# Side-chain choices for a nanobody against a Coprococcus histidine kinase

This site on a Coprococcus histidine kinase poses a problem of mixed chemistry. Its helices, strands and loops present aromatic and aliphatic groups among charged and amide side chains, so a binder must cover oily surface without leaving polar groups buried and unpaired. All structures and binding effects described here come from computation, not experiment.

The target sequence, possibly a single domain of the protein: MTCNITDLFYYFTEAICDLLKINLSVVAGFVYSKITEAQKDQKELVVQVASRDLKSRMPEYELIRIIGILIDNALESTAPFGTAYLYLDSRQNQIEIKTRNKGSVKTNEFRQNMFSPGYTTKTGDRHGHGYGLYNLKKLTDKYNGKIYLDTVNTDQGDYIQFDVIV

The starting nanobody: QVQLVESGGGLVQPGGSLRLSCAASGSILSFPKMGWYRQAPGEQRESVASMLTLGYTLYADSVKGRFTISRDNAKNTVALQMNSLKPEDTAVYYCHALSVRNGNIYHYWGQGTQVTVSS

A model of the two together, with the target as the first chain:
Amino acid sequence: MTCNITDLFYYFTEAICDLLKINLSVVAGFVYSKITEAQKDQKELVVQVASRDLKSRMPEYELIRIIGILIDNALESTAPFGTAYLYLDSRQNQIEIKTRNKGSVKTNEFRQNMFSPGYTTKTGDRHGHGYGLYNLKKLTDKYNGKIYLDTVNTDQGDYIQFDVIV
Amino acid sequence: QVQLVESGGGLVQPGGSLRLSCAASGSILSFPKMGWYRQAPGEQRESVASMLTLGYTLYADSVKGRFTISRDNAKNTVALQMNSLKPEDTAVYYCHALSVRNGNIYHYWGQGTQVTVSS
């Protein structure tokens, strides 16, 4: 059956139609929860799903850890009324998870240390902070995946893009 | 290929009301986010109101309770009802829409419509 936007008019949008493309039910529910969390913080998480057959050697309970780290990182760097982006695709038993948010990769020091345990450029309470990217690296390496970090220059400004293939 | 066309701006006295409308046309008629921004002379463009995915609305603190955003998905339009207008609301108001295609985020802006609140 096709996605019927009229039945979802007041509480669901075309973003819900994209969520219905996710064949991995735990991942779908987790992404939905992140959309609602973002909106409570006055932010928009825009999701695009490019495959109806998402496959990975990584089990769903680990996939949502990677996805969560990437989404949280993007939203933390997004101002209120701002927008972060999540893209999911799959080829040859690997999932591509891409996030994008406003900003730029600041320094070579950041690139060299970003995966170090406890590393953060933030001030304040650091308990629990600085381990997200470290855990991202560990989980990705466990499945021989790849992590790419780039600044994407557009006519709307610079975006930080993480691209993880597992 | 996407055009946003605003209407409804003008001159109004303090305490008055205006309704802005924005119609989207072109090959893309699905926008997860539509809304309104404004820019006063010498100021940065600021968000006023947005309609997000799932139907959530966001308002700048300065307009809460006075402005109401609504969306007509059948006509692919977004409107901003502005009540209890103040001189501080004087600005050019821009319609904004966001789309996502092939992993890329696209922003679309209207040409702007002037709102002037003055005696």

Numbering runs sequentially along each chain, not by an antibody scheme. Every substitution is in the binder, and each step is made on and compared with the incumbent, the best design so far.

1. What does V100S/I105T do in CDR3? It is predicted to impair binding, and the starting design stays. Binder Val100 lies against target Val46, Gln48 and Tyr85, and binder Ile105 shares that tyrosine. The variant cannot be placed reliably, so its contacts are unknown. Smaller hydroxyl side chains probably cover this strand surface less well, though neither substitution is isolated.

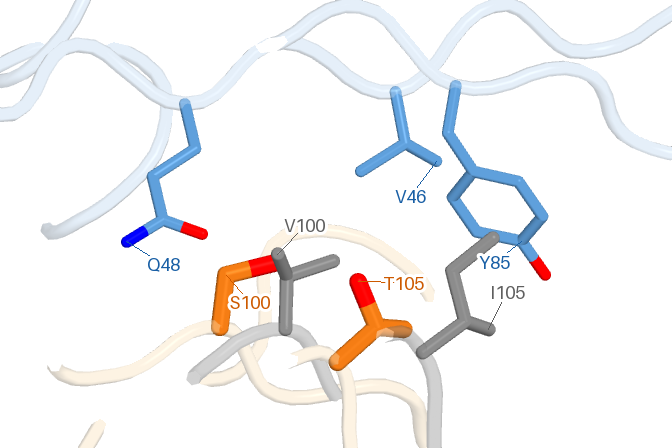
V100S/I105T near target Val46, Gln48 and Tyr85, with old side chains gray, new ones orange and target residues blue. These views use one predicted model apiece and draw its polar contacts as dashes; the text counts only contacts that most of the models share.

2. How does L54W/L58I/V100Q fare? Predicted affinity falls, and the set is dropped. In CDR2, Leu54 meets target Ile16 and Tyr32, while Leu58 rests on target Gln42 and Phe81. No dependable arrangement emerges for the variant. The bulk of tryptophan, the shifted branch of isoleucine or the polarity of glutamine at 100 could each be responsible.

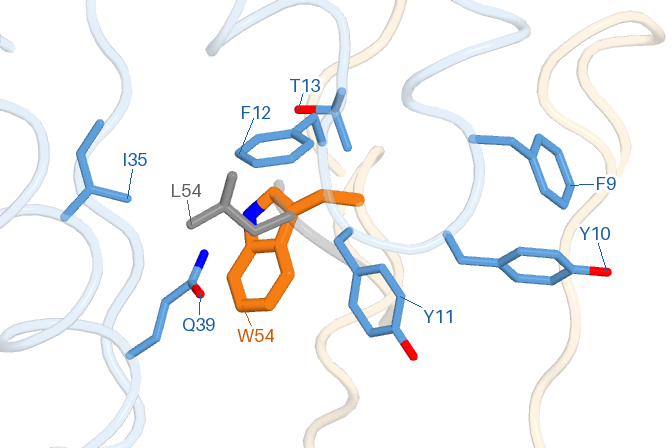
L54W laid onto the earlier design's pose, with target residues including Tyr11, Phe12, Ile35 and Gln39.

3. What follows from I105P alone? It is predicted to stabilize the complex and joins the incumbent. Proline keeps isoleucine's contact with target Tyr85 and adds target Tyr159. The binder's Val100 backbone gains a hydrogen bond to target Gln48, while its Gly103 loses one to Tyr85 and its Asn73 leaves target Phe9. Proline rings sit well against aromatic faces, and this one may also stiffen CDR3.

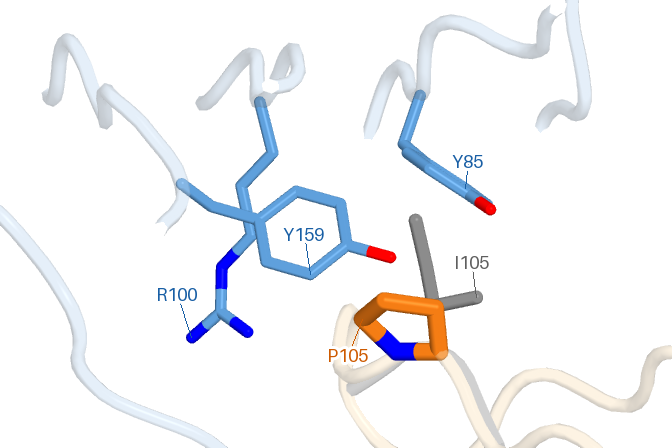
I105P with target Tyr85, Arg100 and Tyr159.

4. What is the effect of L54F in CDR2? Predicted binding is improved, and phenylalanine is carried forward. In the incumbent, leucine touches target Tyr32 and Ile35; phenylalanine holds these and also reaches Ile16 and Leu19. A larger nonpolar ring plausibly fills this hydrophobic pocket between helices more completely. Elsewhere, the binder's His107 backbone gains a hydrogen bond to target Gln156.

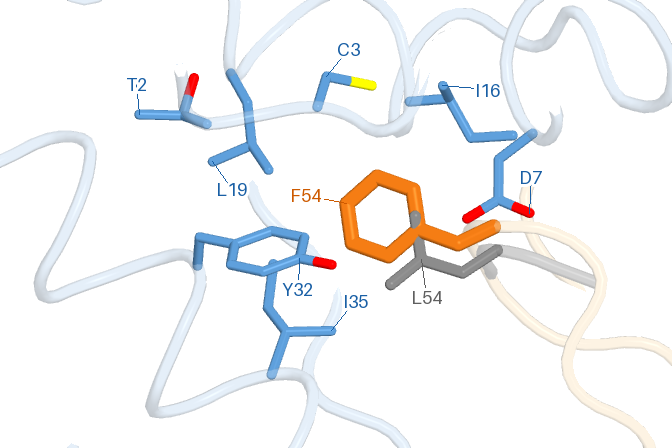
L54F among target Ile16, Leu19, Tyr32 and Ile35.

5. How does F31S/M51W/G103Q, spanning all three CDRs, compare? The combination is predicted to be advantageous and is kept. Binder Gly103 offers only a backbone hydrogen bond to target Gln48. Glutamine retains it, adds another from its backbone to target Arg100, lies against target Tyr87 and hydrogen-bonds to target Lys98. Binder Ser31 merely grazes target Thr13, and Trp51 has no persistent partner. Binder Leu98, Asn102 and His107 lose contacts with target Tyr85, Gln48 and Gln156, respectively. Glutamine's long, polar-tipped side chain offers the likeliest explanation, but its share cannot be separated.

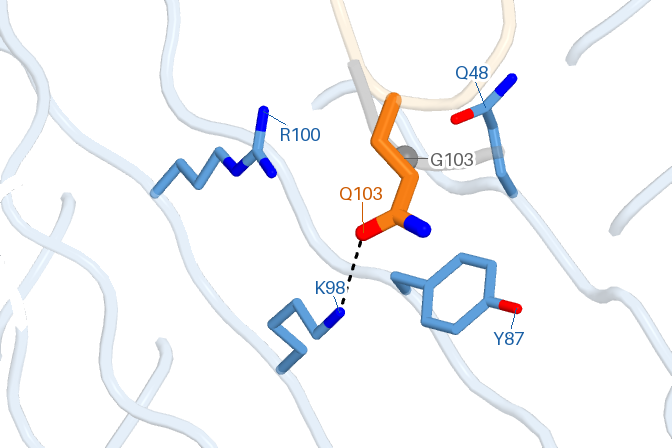
G103Q with target Gln48, Tyr87, Lys98 and Arg100.

6. What comes of K33V/P105F? It is predicted to be severely damaging, so the incumbent stands. Binder Lys33 donates a hydrogen bond to the backbone of target Phe81; valine cannot, and rests against target Glu44 instead. Binder Phe105 keeps target Tyr85 but loses Tyr159, and neighboring Asn104 loses its hydrogen bond to target Arg100. Binder Leu98 and His107 regain their packing, apparently without compensating. Either the missing amine or a reshaped CDR3 could account for the result.

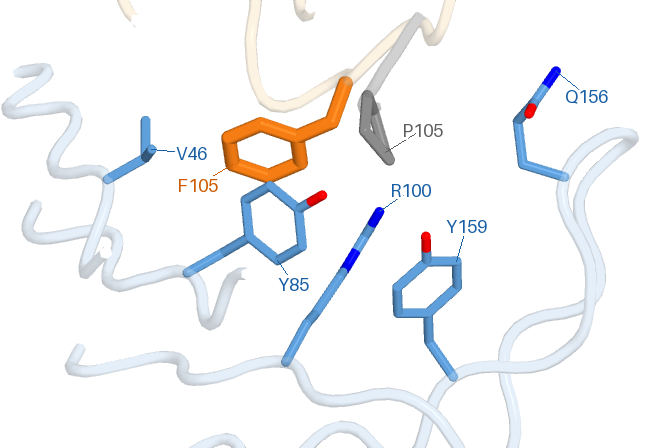
P105F with target Val46, Tyr85, Arg100, Gln156 and Tyr159.

7. What happens with S30G/S31F in CDR1? Predicted affinity rises, and both are adopted, returning position 31 to its original residue. Binder Ser30 lies against target Thr13 and Glu14, whereas glycine only brushes Glu14. Phenylalanine, like the serine it replaces, skims Thr13. Binder Gln103 gains packing against target Lys98. The local contacts do not explain the gain; glycine may let the loop settle more comfortably.

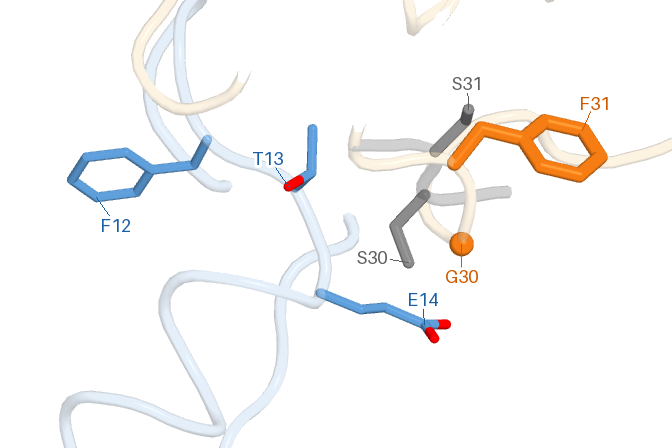
S30G/S31F beside target Phe12, Thr13 and Glu14.

8. How does the complex respond to P32S/T53I? The pair is predicted to destabilize it greatly and is discarded. Binder Pro32 sits on target Val46. Binder Thr53 hydrogen-bonds through its backbone to target Gln39 and Glu44, and through its hydroxyl to Glu44. The variant finds no trustworthy placement. Isoleucine lacks that hydroxyl and serine lacks proline's ring, so both are suspects.

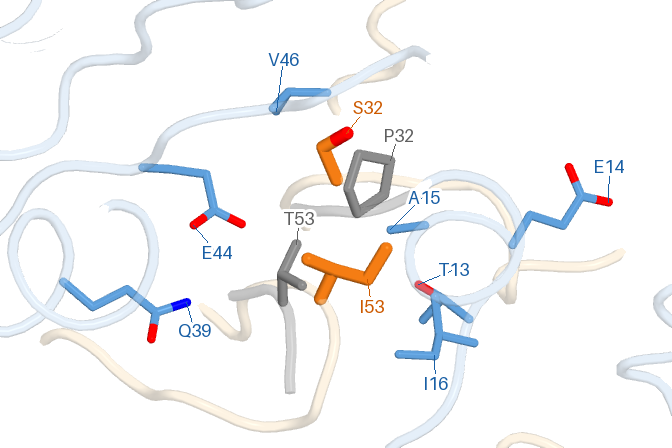
P32S/T53I laid onto the earlier design's pose, with target residues including Gln39, Glu44 and Val46.

9. What does P32S do by itself? Predicted binding is sharply reduced, and proline stays. Serine still touches target Val46 and adds a hydrogen bond to target Glu44, but binder Thr53 loses both its backbone and side-chain bonds to that glutamate. New packing of binder Phe31 on target Tyr11 and binder Lys33 on Glu44 does not rescue the design. Serine seems to compete for Glu44, and may also loosen CDR1. A new hydrogen bond can cost more than it brings.

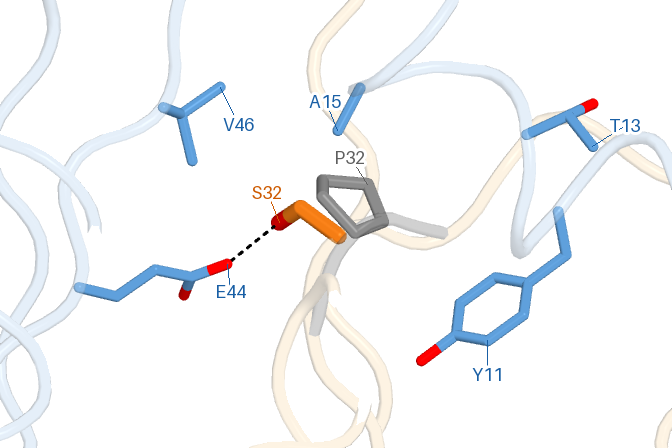
P32S with target Tyr11, Thr13, Ala15, Glu44 and Val46.

10. What about N102D in CDR3? It is predicted to be tolerated, with binding essentially unchanged, and is not adopted. Asparagine and aspartate alike make only glancing contact with target Gln48, so the added charge probably has little to interact with. A new hydrogen bond from binder Asn73 to the backbone of target Tyr10 brings no evident benefit.

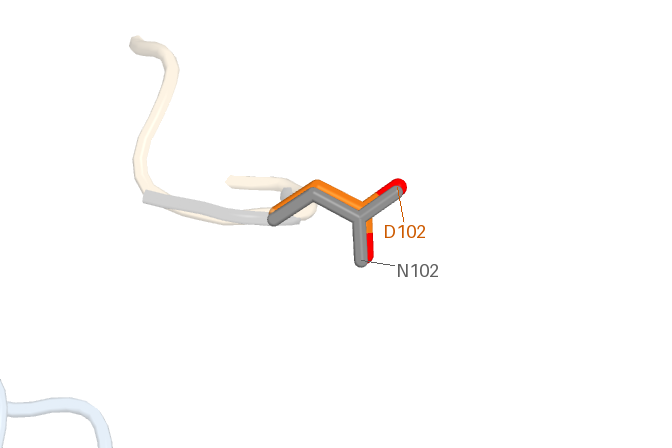
N102D, with no target residue close enough to be drawn.

11. Where does G30S/P32S/T53I lead? It is predicted to impair binding heavily, and the incumbent remains. Binder Gly30 has only slight contact with target Glu14, and restoring serine there does not offset the substitutions of step 8. The binding arrangement is again uncertain, consistent with disturbing the binder's Pro32 and Thr53 around target Val46 and Glu44.

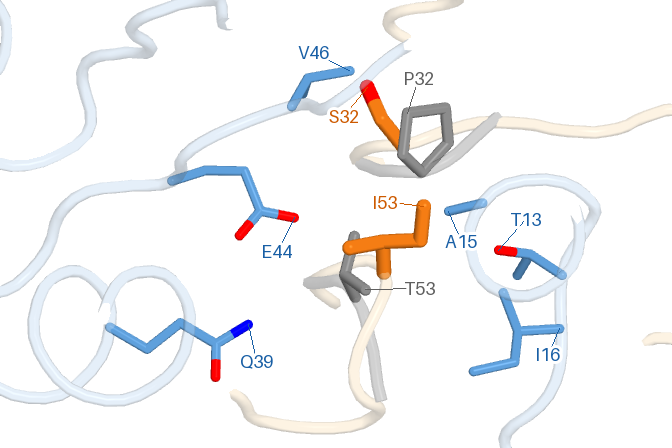
P32S/T53I from this variant laid onto the earlier design's pose, near target Gln39, Glu44 and Val46.

12. How does W51M/T53I perform in CDR2? Predicted affinity falls steeply, and neither is kept. In the incumbent, Trp51 now leans on target Tyr11, while Thr53 bonds to target Gln39 and Glu44. The variant yields no credible placement even with binder Pro32 intact. Earlier designs docked with methionine at 51, so suspicion falls mainly on isoleucine, although losing the aromatic contact may contribute.

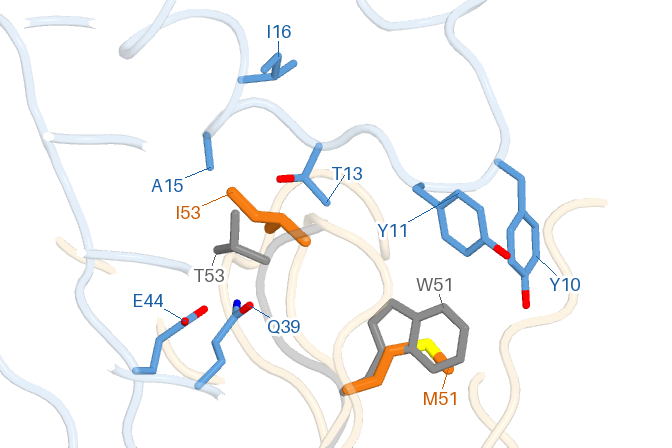
W51M/T53I laid onto the earlier design's pose, with target residues including Tyr11, Gln39 and Glu44.

13. What results from L29F/Y56K/H107D? The trio is predicted to destabilize the complex and is set aside. Binder Leu29 touches target Ile5 and forms a backbone-to-backbone hydrogen bond with target Glu14; phenylalanine keeps only a faint touch on Glu14. Binder Lys56 contacts target Gln39 as tyrosine does, and the backbone of binder Asp107 bonds to target Gln156, which histidine only skirts. Small gains at target Ala15 and Tyr10 accompany the loss of binder Gln103's packing on target Lys98. Displacement of CDR1 by the bulkier ring is a plausible but unisolated cause.

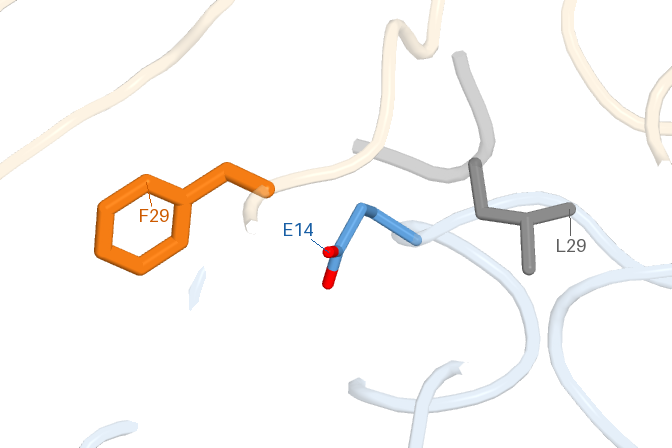
L29F beside target Glu14, with the old binder laid onto the new pose.

14. What does S50H/W51F/Y56V do to CDR2? Predicted binding is reduced, leaving the incumbent in place. Binder Ser50 grazes target Phe81 and Trp51 meets target Tyr11, but neither replacement has a lasting partner. Binder Val56 still reaches target Gln39, and Thr53 gains contact with target Ala15. The smaller side chains at 51 and 56 may cover less surface, though the three effects cannot be untangled.

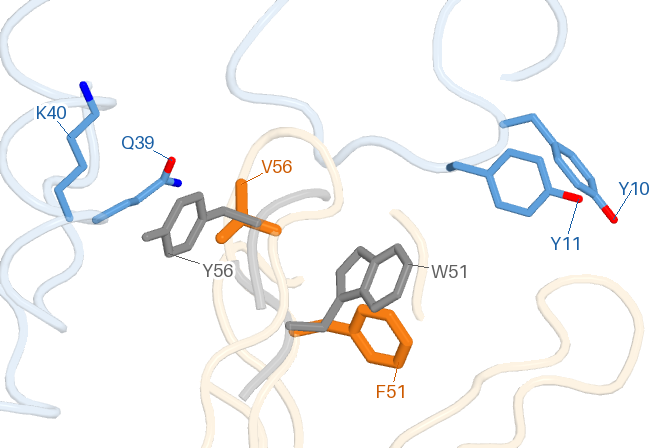
W51F/Y56V with target Tyr10, Tyr11, Gln39 and Lys40.

15. How does T53I/N102D turn out? It is predicted to be highly damaging and is rejected. The variant cannot be positioned with any certainty. Since N102D alone makes little difference, T53I is the probable cause. Isoleucine is branched like threonine, but puts hydrocarbon where a hydroxyl pairs with the carboxylate of target Glu44.

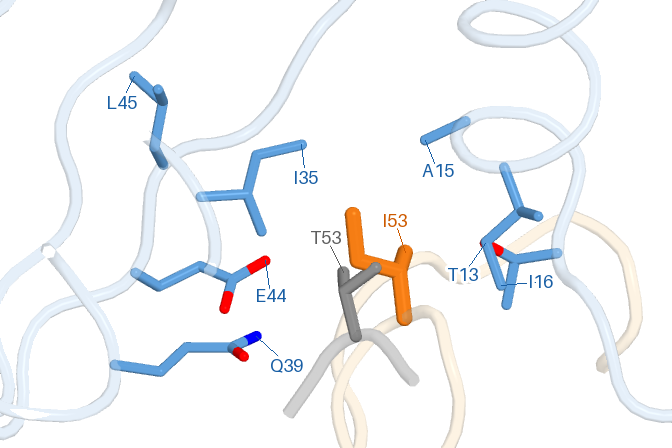
T53I with target residues including Ala15, Ile16, Gln39 and Glu44.

The best design overall is the incumbent from step 7, carrying S30G/M51W/L54F/G103Q/I105P. Its predicted binding is greatly improved over the start, and its interface is modelled with confidence.

Its sequence: QVQLVESGGGLVQPGGSLRLSCAASGSILGFPKMGWYRQAPGEQRESVASWLTFGYTLYADSVKGRFTISRDNAKNTVALQMNSLKPEDTAVYYCHALSVRNQNPYHYWGQGTQVTVSS

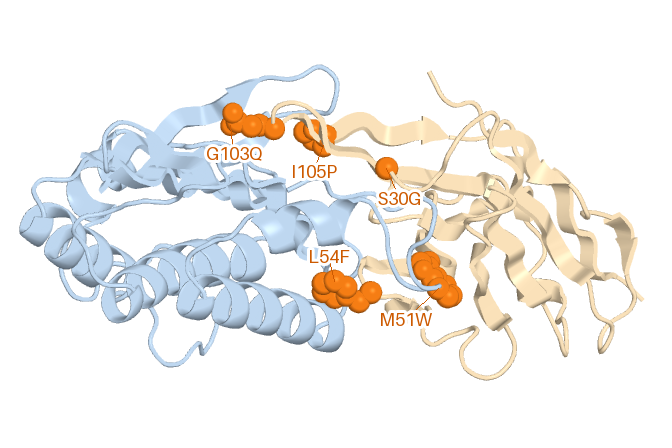
The whole final complex, with the target pale blue, the binder pale orange and side chains that differ from the start as orange spheres.

What does this target want from a binder? The predictions favor a small hydroxyl side chain at binder position 53 to pair with target Glu44, supported by proline at 32 over target Val46. They favor phenylalanine at 54 for the pocket of target Ile16, Leu19, Tyr32 and Ile35, and a compact proline at 105 against target Tyr85 and Tyr159.

With less certainty, because these positions change only in combination, they favor the binder's Gln103 beside target Tyr87 and Lys98, Val100 on the target's strands, Lys33 as a donor to the backbone of target Phe81, Trp51 against target Tyr11, and Leu29 and Gly30 near target Glu14. Binder position 102 accepts either asparagine or aspartate.

The clearest things to avoid are isoleucine at 53 and serine at 32, both of which appear to disrupt the pairing with target Glu44. Polar replacements at 100, phenylalanine at 29 or 105, and valine at 33 also occur only in designs predicted to bind less well.